The target is a bacterial mRNA interferase.

Target sequence: MNIKRGEVWLAALDPTIGSEIQKTRPVIVVSNDINNANNSVVSVIPITSNVTRILSFEVFIPAGVASLTKDSKAKTDQIRTLDKSRLVKRYGALPAVYTQQLNTALKLHLALP

Starting antibody Fv, with heavy (HC) and light (LC) chains each numbered sequentially: VH: QVQLQESGPGLVKPSETLSLTCTVSGFSISDDFWHWVRQAPGKGLEWLGVIQSPLYTHYNTPFTSRLTISVDTSKNQFSLKLSSVTAADTAVYYCARGRVELPDHWGQGTLVTVSS VL: EIVLTQSPDFQSVTPKEKVTITCRASQSIEPLLHWYQQKPDQSPKLLIKHGKRLESGIPSRFSGSGSGTDFTLTINSLEAEDAATYYCQQSYSLSPTFGQGTKLEIK

In silico complex, binder last:
Amino acid sequence: MNIKRGEVWLAALDPTIGSEIQKTRPVIVVSNDINNANNSVVSVIPITSNVTRILSFEVFIPAGVASLTKDSKAKTDQIRTLDKSRLVKRYGALPAVYTQQLNTALKLHLALP
Amino acid sequence: QVQLQESGPGLVKPSETLSLTCTVSGFSISDDFWHWVRQAPGKGLEWLGVIQSPLYTHYNTPFTSRLTISVDTSKNQFSLKLSSVTAADTAVYYCARGRVELPDHWGQGTLVTVSS
Amino acid sequence: EIVLTQSPDFQSVTPKEKVTITCRASQSIEPLLHWYQQKPDQSPKLLIKHGKRLESGIPSRFSGSGSGTDFTLTINSLEAEDAATYYCQQSYSLSPTFGQGTKLEIK
């Protein structure tokens, strides 16, 4: 399984608890490619089609980007470790403009310089 | 509503630094993406760069060695400095607000002429 | 660099006609293509974003279509105030580029 940073995959997120994003949804791989090539886990950002409100640490992604069928947002506050076996289907890769927005949103959410 | 106004010298000598300021009113500069775009007389549009202070700055490749974009949040302003100018840098310069990919709200533009 | 080629460069048009302007990208840019209108001595105005999404306040006679490499701006029933230069812009790369422009004039 060849998983790269910036790729969008359909992932099984359950079981979950409380306000954690659940079900099977698109996620963005954000772990580095040394990890992605060598380890059994990846770090991901879930994507939701609920775009009613976009916070400063969320990233809007319009329909048609990376094979997403609806306007969507990436929620960095839901960053999560997944076993690679949870990734069931590759949708595509984010254009660089969205991976850069995601990098900025991650820095903001995680209080990194 | 959000308004953007470019200001600065209209004439710059060759080899000197072109310096412009965009004053933003009706919106806080700290949260959005702020662009500079230029248009040489009778020509098309050329994107120069974008800033979201302090986390993100990106310059168009031909300008990476000469261009600086900066933000002054206390004055709600952002600025452009373009060093070592030539006649090829004569243009109307626009500041704009938007997402990183999309300058959607533009100032009126200011003509800067590079001439000795 | 992603090159955008517009067609035509210039078109003289009659009011109430349907006008079509094309933009072709040198590679796939997904739906990340936007259209601007620029009237003489004015700044550009965003008309359509993401290929087909009409910006707020823009008349419904303007529409956009396409994805990938081929995009179209359509003006249904042209009005005299639509005389302007039209630009496409891509946002797929980190450095946006514009097409060379299409000038529309009224006959």
């Amino acid at each position: 399984m060849n998983i790269k940073r910036g790729e969008v995959w359909l992932a099984a997120l359950d079981p979950t608890i409380g306000s954690e994003i659940q079900k099977t949804r698109p996620v963005i791989v954000v772990s580095n490619d040394i990890n992605n090539a060598n380890n059994s886990v990846v770090s991901v950002i879930p994507i939701t089609s609920n775009v009613t409100r976009i916070l400063s640490f969320e990233v809007f992604i319009p329909a048609g980007v990376a094979s997403l069928t609806k306007d969507s947002k990436a929620k960095t506050d839901q960053i999560r470790t997944l076993d690679k076996s949870r990734l069931v289907k590759r949708y595509g890769a984010l254009p660089a403009v969205y991976t850069q927005q995601l990098n900025t949103a991650l820095k903001l959410h995680l209080a990194l310089p | 509503q959000v308004q953007l106004q470019e200001s600065g010298p209209g004439l710059v000598k060759p080899s000197e630094t072109l310096s412009l300021t965009c004053t933003v009113s009706g919106f806080s500069i700290s949260d959005d993406f702020w662009h500079w775009v230029r248009q040489a007389p009778g020509k098309g549009l050329e994107w120069l760069g974008v800033i979201q202070s302090p986390l993100y700055t990106h310059y168009n490749t031909p300008f990476t060695s000469r261009l600086t974009i900066s933000v002054d949040t206390s004055k709600n302003q952002f600025s452009l400095k373009l060093s070592s100018v030539t006649a090829a840098d004569t243009a109307v310069y626009y500041c704009a607000r938007g997402r990183v990919e999309l300058p959607d709200h533009w100032g009126q533009g200011t003509l800067v002429t590079v001439s000795s | 660099e992603i090159v955008l080629t517009q067609s035509p460069d210039f078109q003289s048009v009659t009011p109430k006609e349907k006008v079509t302007i094309t933009c072709r990208a040198s590679q796939s840019i997904e739906p990340l293509l936007h259209w601007y209108q620029q009237k003489p001595d004015q700044s550009p105005k965003l008309l359509i974003k993401h290929g087909k999404r009409l910006e707020s306040g823009i008349p419904s006679r303007f529409s956009g279509s396409g994805s990938g490499t081929d995009f179209t701006l359509t003006i249904n029933s042209l009005e005299a105030e639509d005389a302007a230069t039209y630009y496409c812009q891509q946002s797929y790369s980190l450095s946006p580029t514009f097409g060379q422009g299409t000038k529309l004039e009224i006959k």

Every structure here, and every verdict on binding, is computed rather than measured.

Problem: What follows from swapping HC Leu55 to Thr in CDR-H2 and LC Arg53 to His in CDR-L2?

Solution: The pair is predicted to weaken binding. Packing on target Thr104 and a salt bridge to target Asp71 both disappear, and neither shorter replacement finds a lasting partner. The start remains the running best.

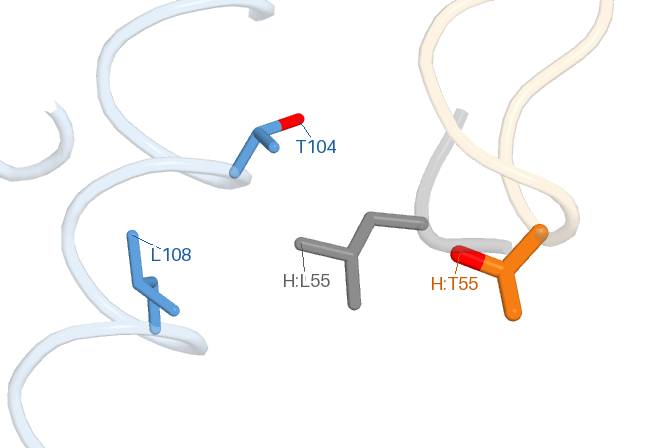
HC Leu55 to Thr, old side chain gray and new orange, with target Thr104 and Leu108 in blue. Throughout, dashed lines are the polar contacts of just the one model drawn; the text counts only contacts that most of the models share.

Problem: How does the design fare with HC Gln52 to His in CDR-H2 and LC Leu32 to Tyr in CDR-L1?

Solution: Predicted binding weakens sharply. HC Gln52 grazed target Thr104, while LC Leu32 nestled against target Val65, Pro95 and Tyr98. Tyrosine may crowd that hydrophobic patch, but the new complex cannot be modelled reliably.

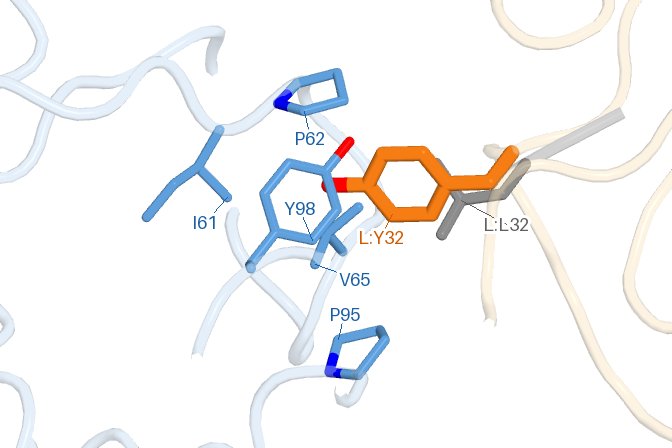
LC Leu32 to Tyr, overlaid on the earlier pose, with target Val65, Pro95 and Tyr98.

Problem: What does HC Val100 to Leu do in CDR-H3?

Solution: It is predicted to strengthen binding, and this design becomes the running best. Valine rested on target Gln101 alone, whereas leucine also reaches Val97 and Gln100, suggesting that its extra carbon fills spare room. HC Leu55 gains contact with target Lys107 too.

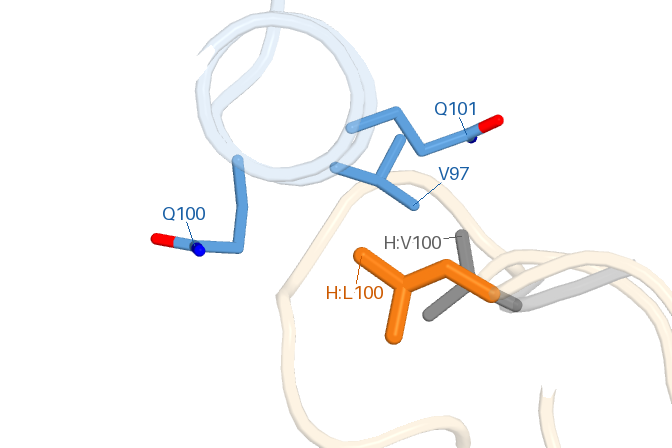
HC Val100 to Leu, with target Val97, Gln100 and Gln101.

Problem: What if HC Gln52 to His accompanies HC Glu101 to Gln in CDR-H3?

Solution: Binding is expected to weaken greatly. The original residues hydrogen-bonded to the target, HC Gln52 to Thr104 and HC Glu101 to Tyr98 and Gln101. No dependable arrangement emerges afterwards. The histidine now features in two large losses, making it a suspect, though never tested alone.

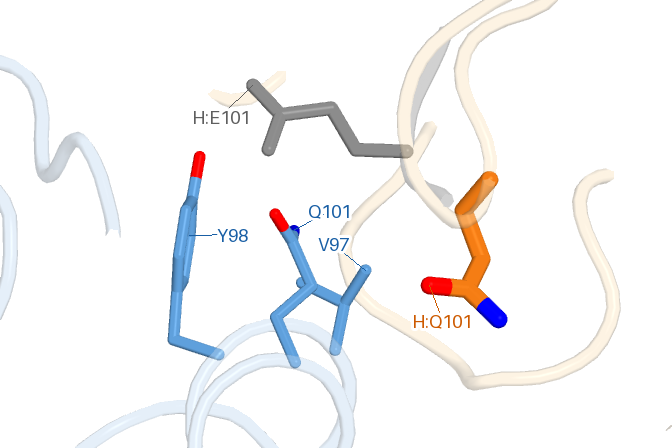
HC Glu101 to Gln, overlaid on the earlier pose, with target Val97, Tyr98 and Gln101.

Problem: How does LC Leu94 to Tyr, in CDR-L3, affect the design?

Solution: This swap alone is predicted to weaken binding severely. Leucine lay against Ala96 and Gln100 on a target helix. A rigid, longer ring may not fit there, although the resulting model is too uncertain to show a clash.

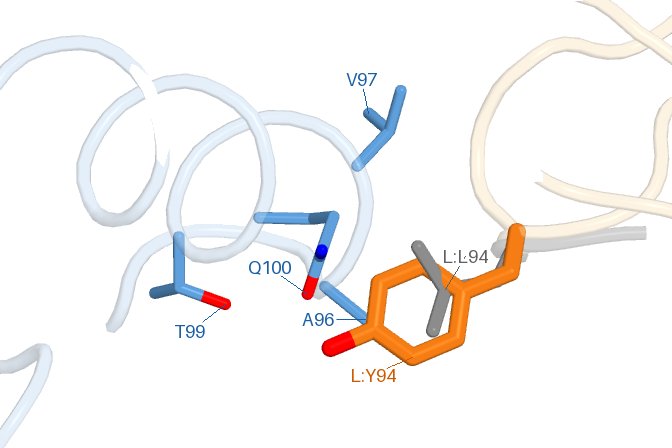
LC Leu94 to Tyr, with target Ala96 and Gln100.

Problem: What comes of HC Phe33 to Tyr in CDR-H1 together with HC Gln52 to Phe?

Solution: Modelled binding strengthens, and both swaps join the running best. HC Phe33 only brushed target Thr104; tyrosine, with its added hydroxyl, hydrogen-bonds to it and packs against target Gln101. HC Phe52 replaces a hydrogen bond to that threonine with packing. HC Asp31 and HC Leu55 also reach target Leu108, while HC Glu101 loses its bond to target Gln101. Neither swap can claim sole credit.

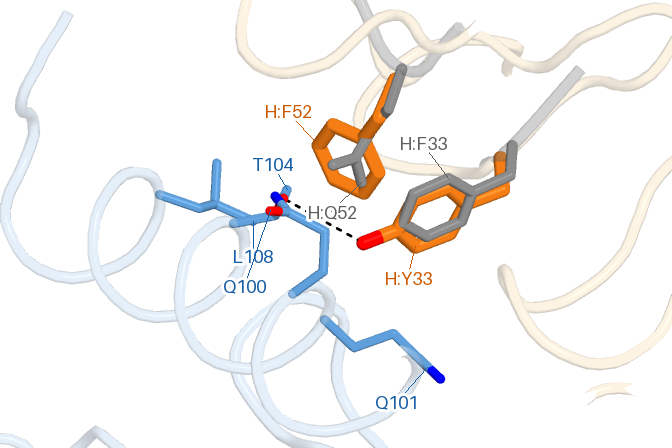
HC Phe33 to Tyr and HC Gln52 to Phe, with target Gln101, Thr104 and Leu108.

Problem: Where do HC Tyr33 to Val and, in CDR-L3, LC Tyr92 to Phe lead?

Solution: They are predicted to weaken binding markedly. The antibody can no longer be placed with confidence. Valine is probably too short to reach target Gln101 and Thr104 as HC Tyr33 did, whereas phenylalanine retains the ring that met target Pro95.

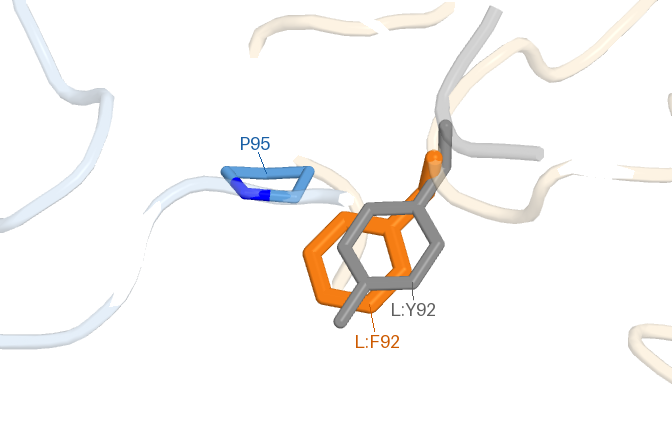
LC Tyr92 to Phe, with target Pro95.

Problem: What about HC Tyr33 to His with LC Glu30 to Asp in CDR-L1?

Solution: Weaker binding is predicted. Histidine hydrogen-bonds to target Gln101 but gives up tyrosine's packing there and its bond to Thr104. CDR-H3 contacts shift as well, with HC Glu101 losing its bond to target Tyr98. LC position 30 stays peripheral, so the smaller ring is the likelier cause.

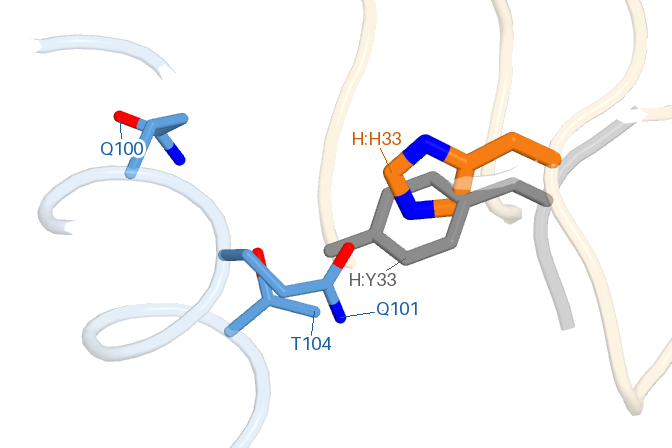
HC Tyr33 to His, with target Gln100, Gln101 and Thr104.

Problem: How do HC Tyr56 to Arg in CDR-H2 and HC Arg99 to Asn in CDR-H3 play out?

Solution: Computed binding weakens steeply. HC Arg56 hydrogen-bonds to target Gln100, where tyrosine packed, but brings positive charge near target Lys107, plausibly causing repulsion. HC Asn99 loses arginine's contact with target Phe60, and HC Leu55 lets go of target Thr104 and Lys107.

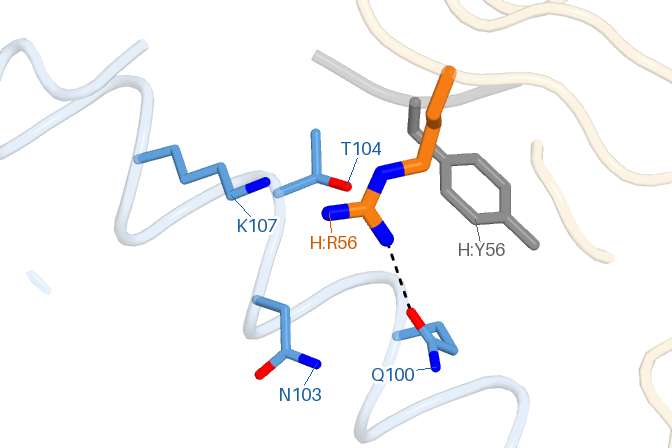
HC Tyr56 to Arg, with target Gln100, Thr104 and Lys107.

Problem: And HC Tyr56 to Thr by itself?

Solution: The swap is predicted to weaken binding. Threonine gains a hydrogen bond to target Thr104 but abandons the packing on Gln100. A broad ring seems worth more here than a polar contact.

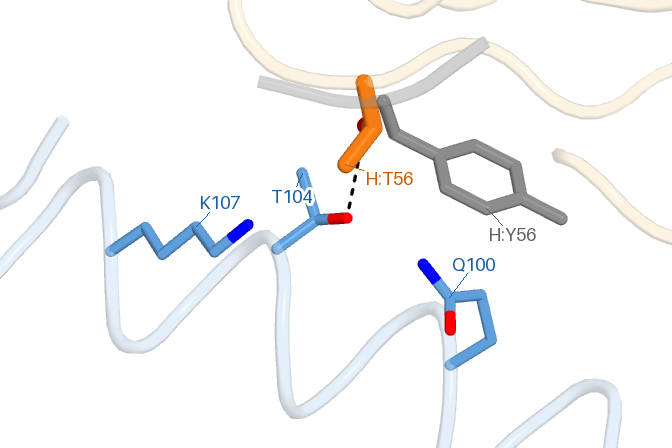
HC Tyr56 to Thr, with target Gln100, Thr104 and Lys107.

Problem: What is the effect of HC Leu55 to Gly?

Solution: Binding weakens in the prediction. Leucine covered target Thr104, Lys107 and Leu108, which glycine, lacking a side chain, cannot do. HC Asp31 also loses target Leu108. As with threonine earlier, missing hydrophobic bulk is a likely explanation.

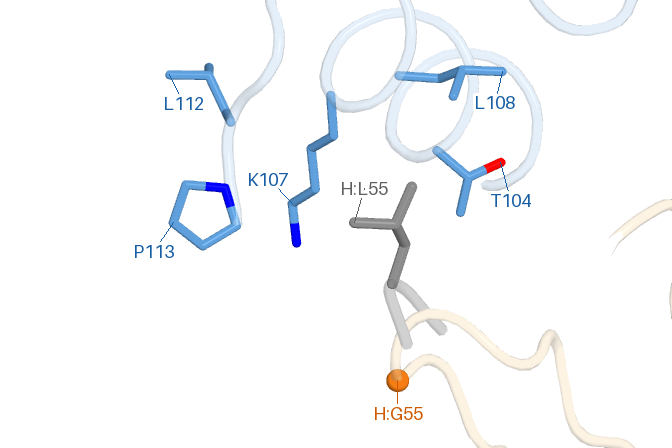
HC Leu55 to Gly, with target Thr104, Lys107 and Leu108.

Problem: What happens with LC His50 to Tyr and LC Arg53 to Asn, both in CDR-L2?

Solution: Together they are predicted to strengthen binding, giving a new running best. Tyrosine meets target Phe60 and Pro62 as histidine did, perhaps covering them more fully. Asparagine merely skims target Asp71, so the salt bridge appears dispensable in this pairing. HC Glu101 regains its hydrogen bond to target Gln101.

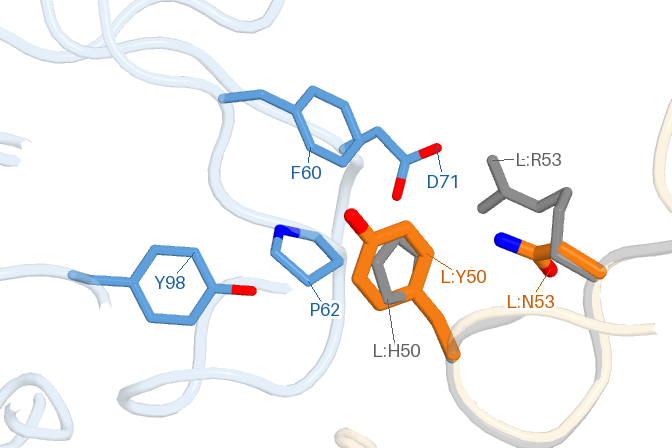
LC His50 to Tyr and LC Arg53 to Asn, with target Phe60, Pro62 and Asp71.

Problem: How does the design respond to LC Ser91 to Thr and LC Tyr92 to Gly in CDR-L3?

Solution: Much weaker binding is expected. LC position 91 hardly engages target Val97 either way, but glycine removes the ring from target Pro95 and may loosen the loop. HC Asp31 also loses target Leu108, and HC Glu101 its bond to target Tyr98.

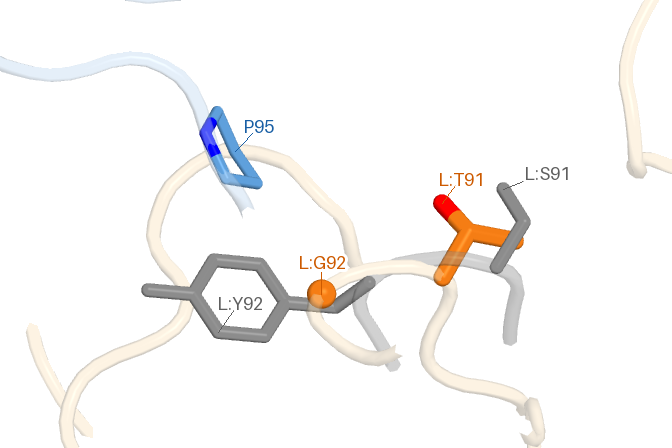
LC Ser91 to Thr and LC Tyr92 to Gly, with target Pro95.

Problem: What does LC Tyr92 to Phe do alone?

Solution: Predicted binding is essentially unchanged, and the running best keeps tyrosine. Either ring sits against target Pro95, so the hydroxyl seems unnecessary. This points to HC Val33 as the trouble in the earlier pairing.

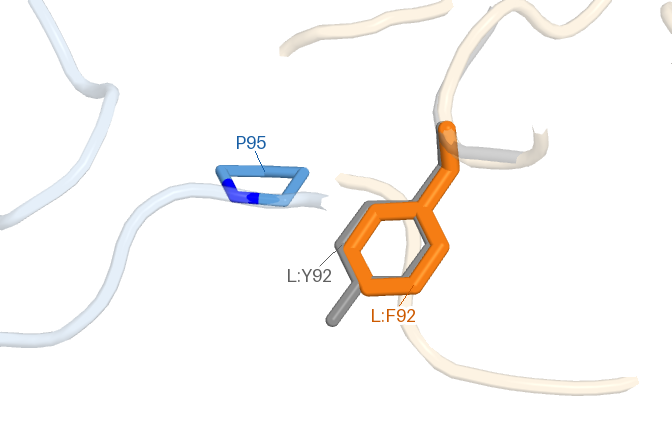
LC Tyr92 to Phe, beside target Pro95.

Problem: What results from HC Asp31 to Gly in CDR-H1 plus HC Glu101 to Asp?

Solution: Binding is predicted to hold about level, and neither swap is kept. Glycine leaves target Leu108 for a faint touch on Ser56. The shorter acid loses target Val97 and Gln101 but still packs against and hydrogen-bonds to Tyr98, possibly its more important partner.

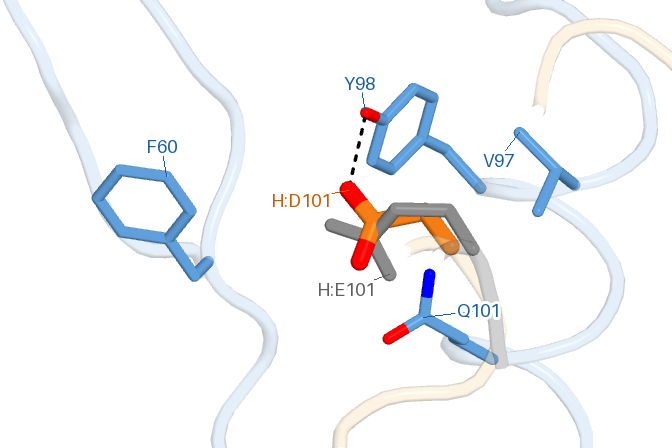
HC Glu101 to Asp, with target Val97, Tyr98 and Gln101.

The best design overall carries HC Tyr33, HC Phe52, HC Leu100, LC Tyr50 and LC Asn53, and is predicted to bind far more strongly than the start.

Its sequence: VH: QVQLQESGPGLVKPSETLSLTCTVSGFSISDDYWHWVRQAPGKGLEWLGVIFSPLYTHYNTPFTSRLTISVDTSKNQFSLKLSSVTAADTAVYYCARGRLELPDHWGQGTLVTVSS VL: EIVLTQSPDFQSVTPKEKVTITCRASQSIEPLLHWYQQKPDQSPKLLIKYGKNLESGIPSRFSGSGSGTDFTLTINSLEAEDAATYYCQQSYSLSPTFGQGTKLEIK

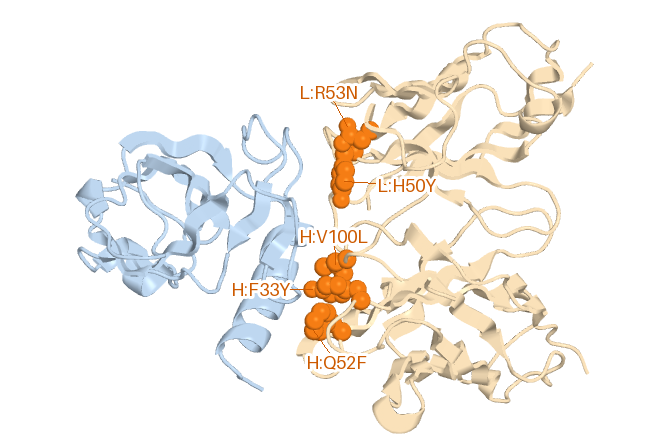
The final complex, target pale blue and antibody pale orange, with side chains that differ from the start as orange spheres.

The predictions favor aromatic and aliphatic cover along the target helix from Ala96 to Leu108: tyrosine at HC 33 and HC 56, phenylalanine at HC 52, and leucine at HC 55, HC 100 and LC 94. Beside it, they favor tyrosine at LC 50 over target Phe60 and Pro62, a ring at LC 92 against target Pro95, and an acid at HC 101 bonding to target Tyr98.

They argue against shrinking HC 55 or HC 56, or putting tyrosine at LC 94. On the less certain evidence of paired swaps, they also disfavor smaller residues at HC 33 and HC 99, histidine at HC 52, tyrosine at LC 32, glycine at LC 92, and positive charge near target Lys107.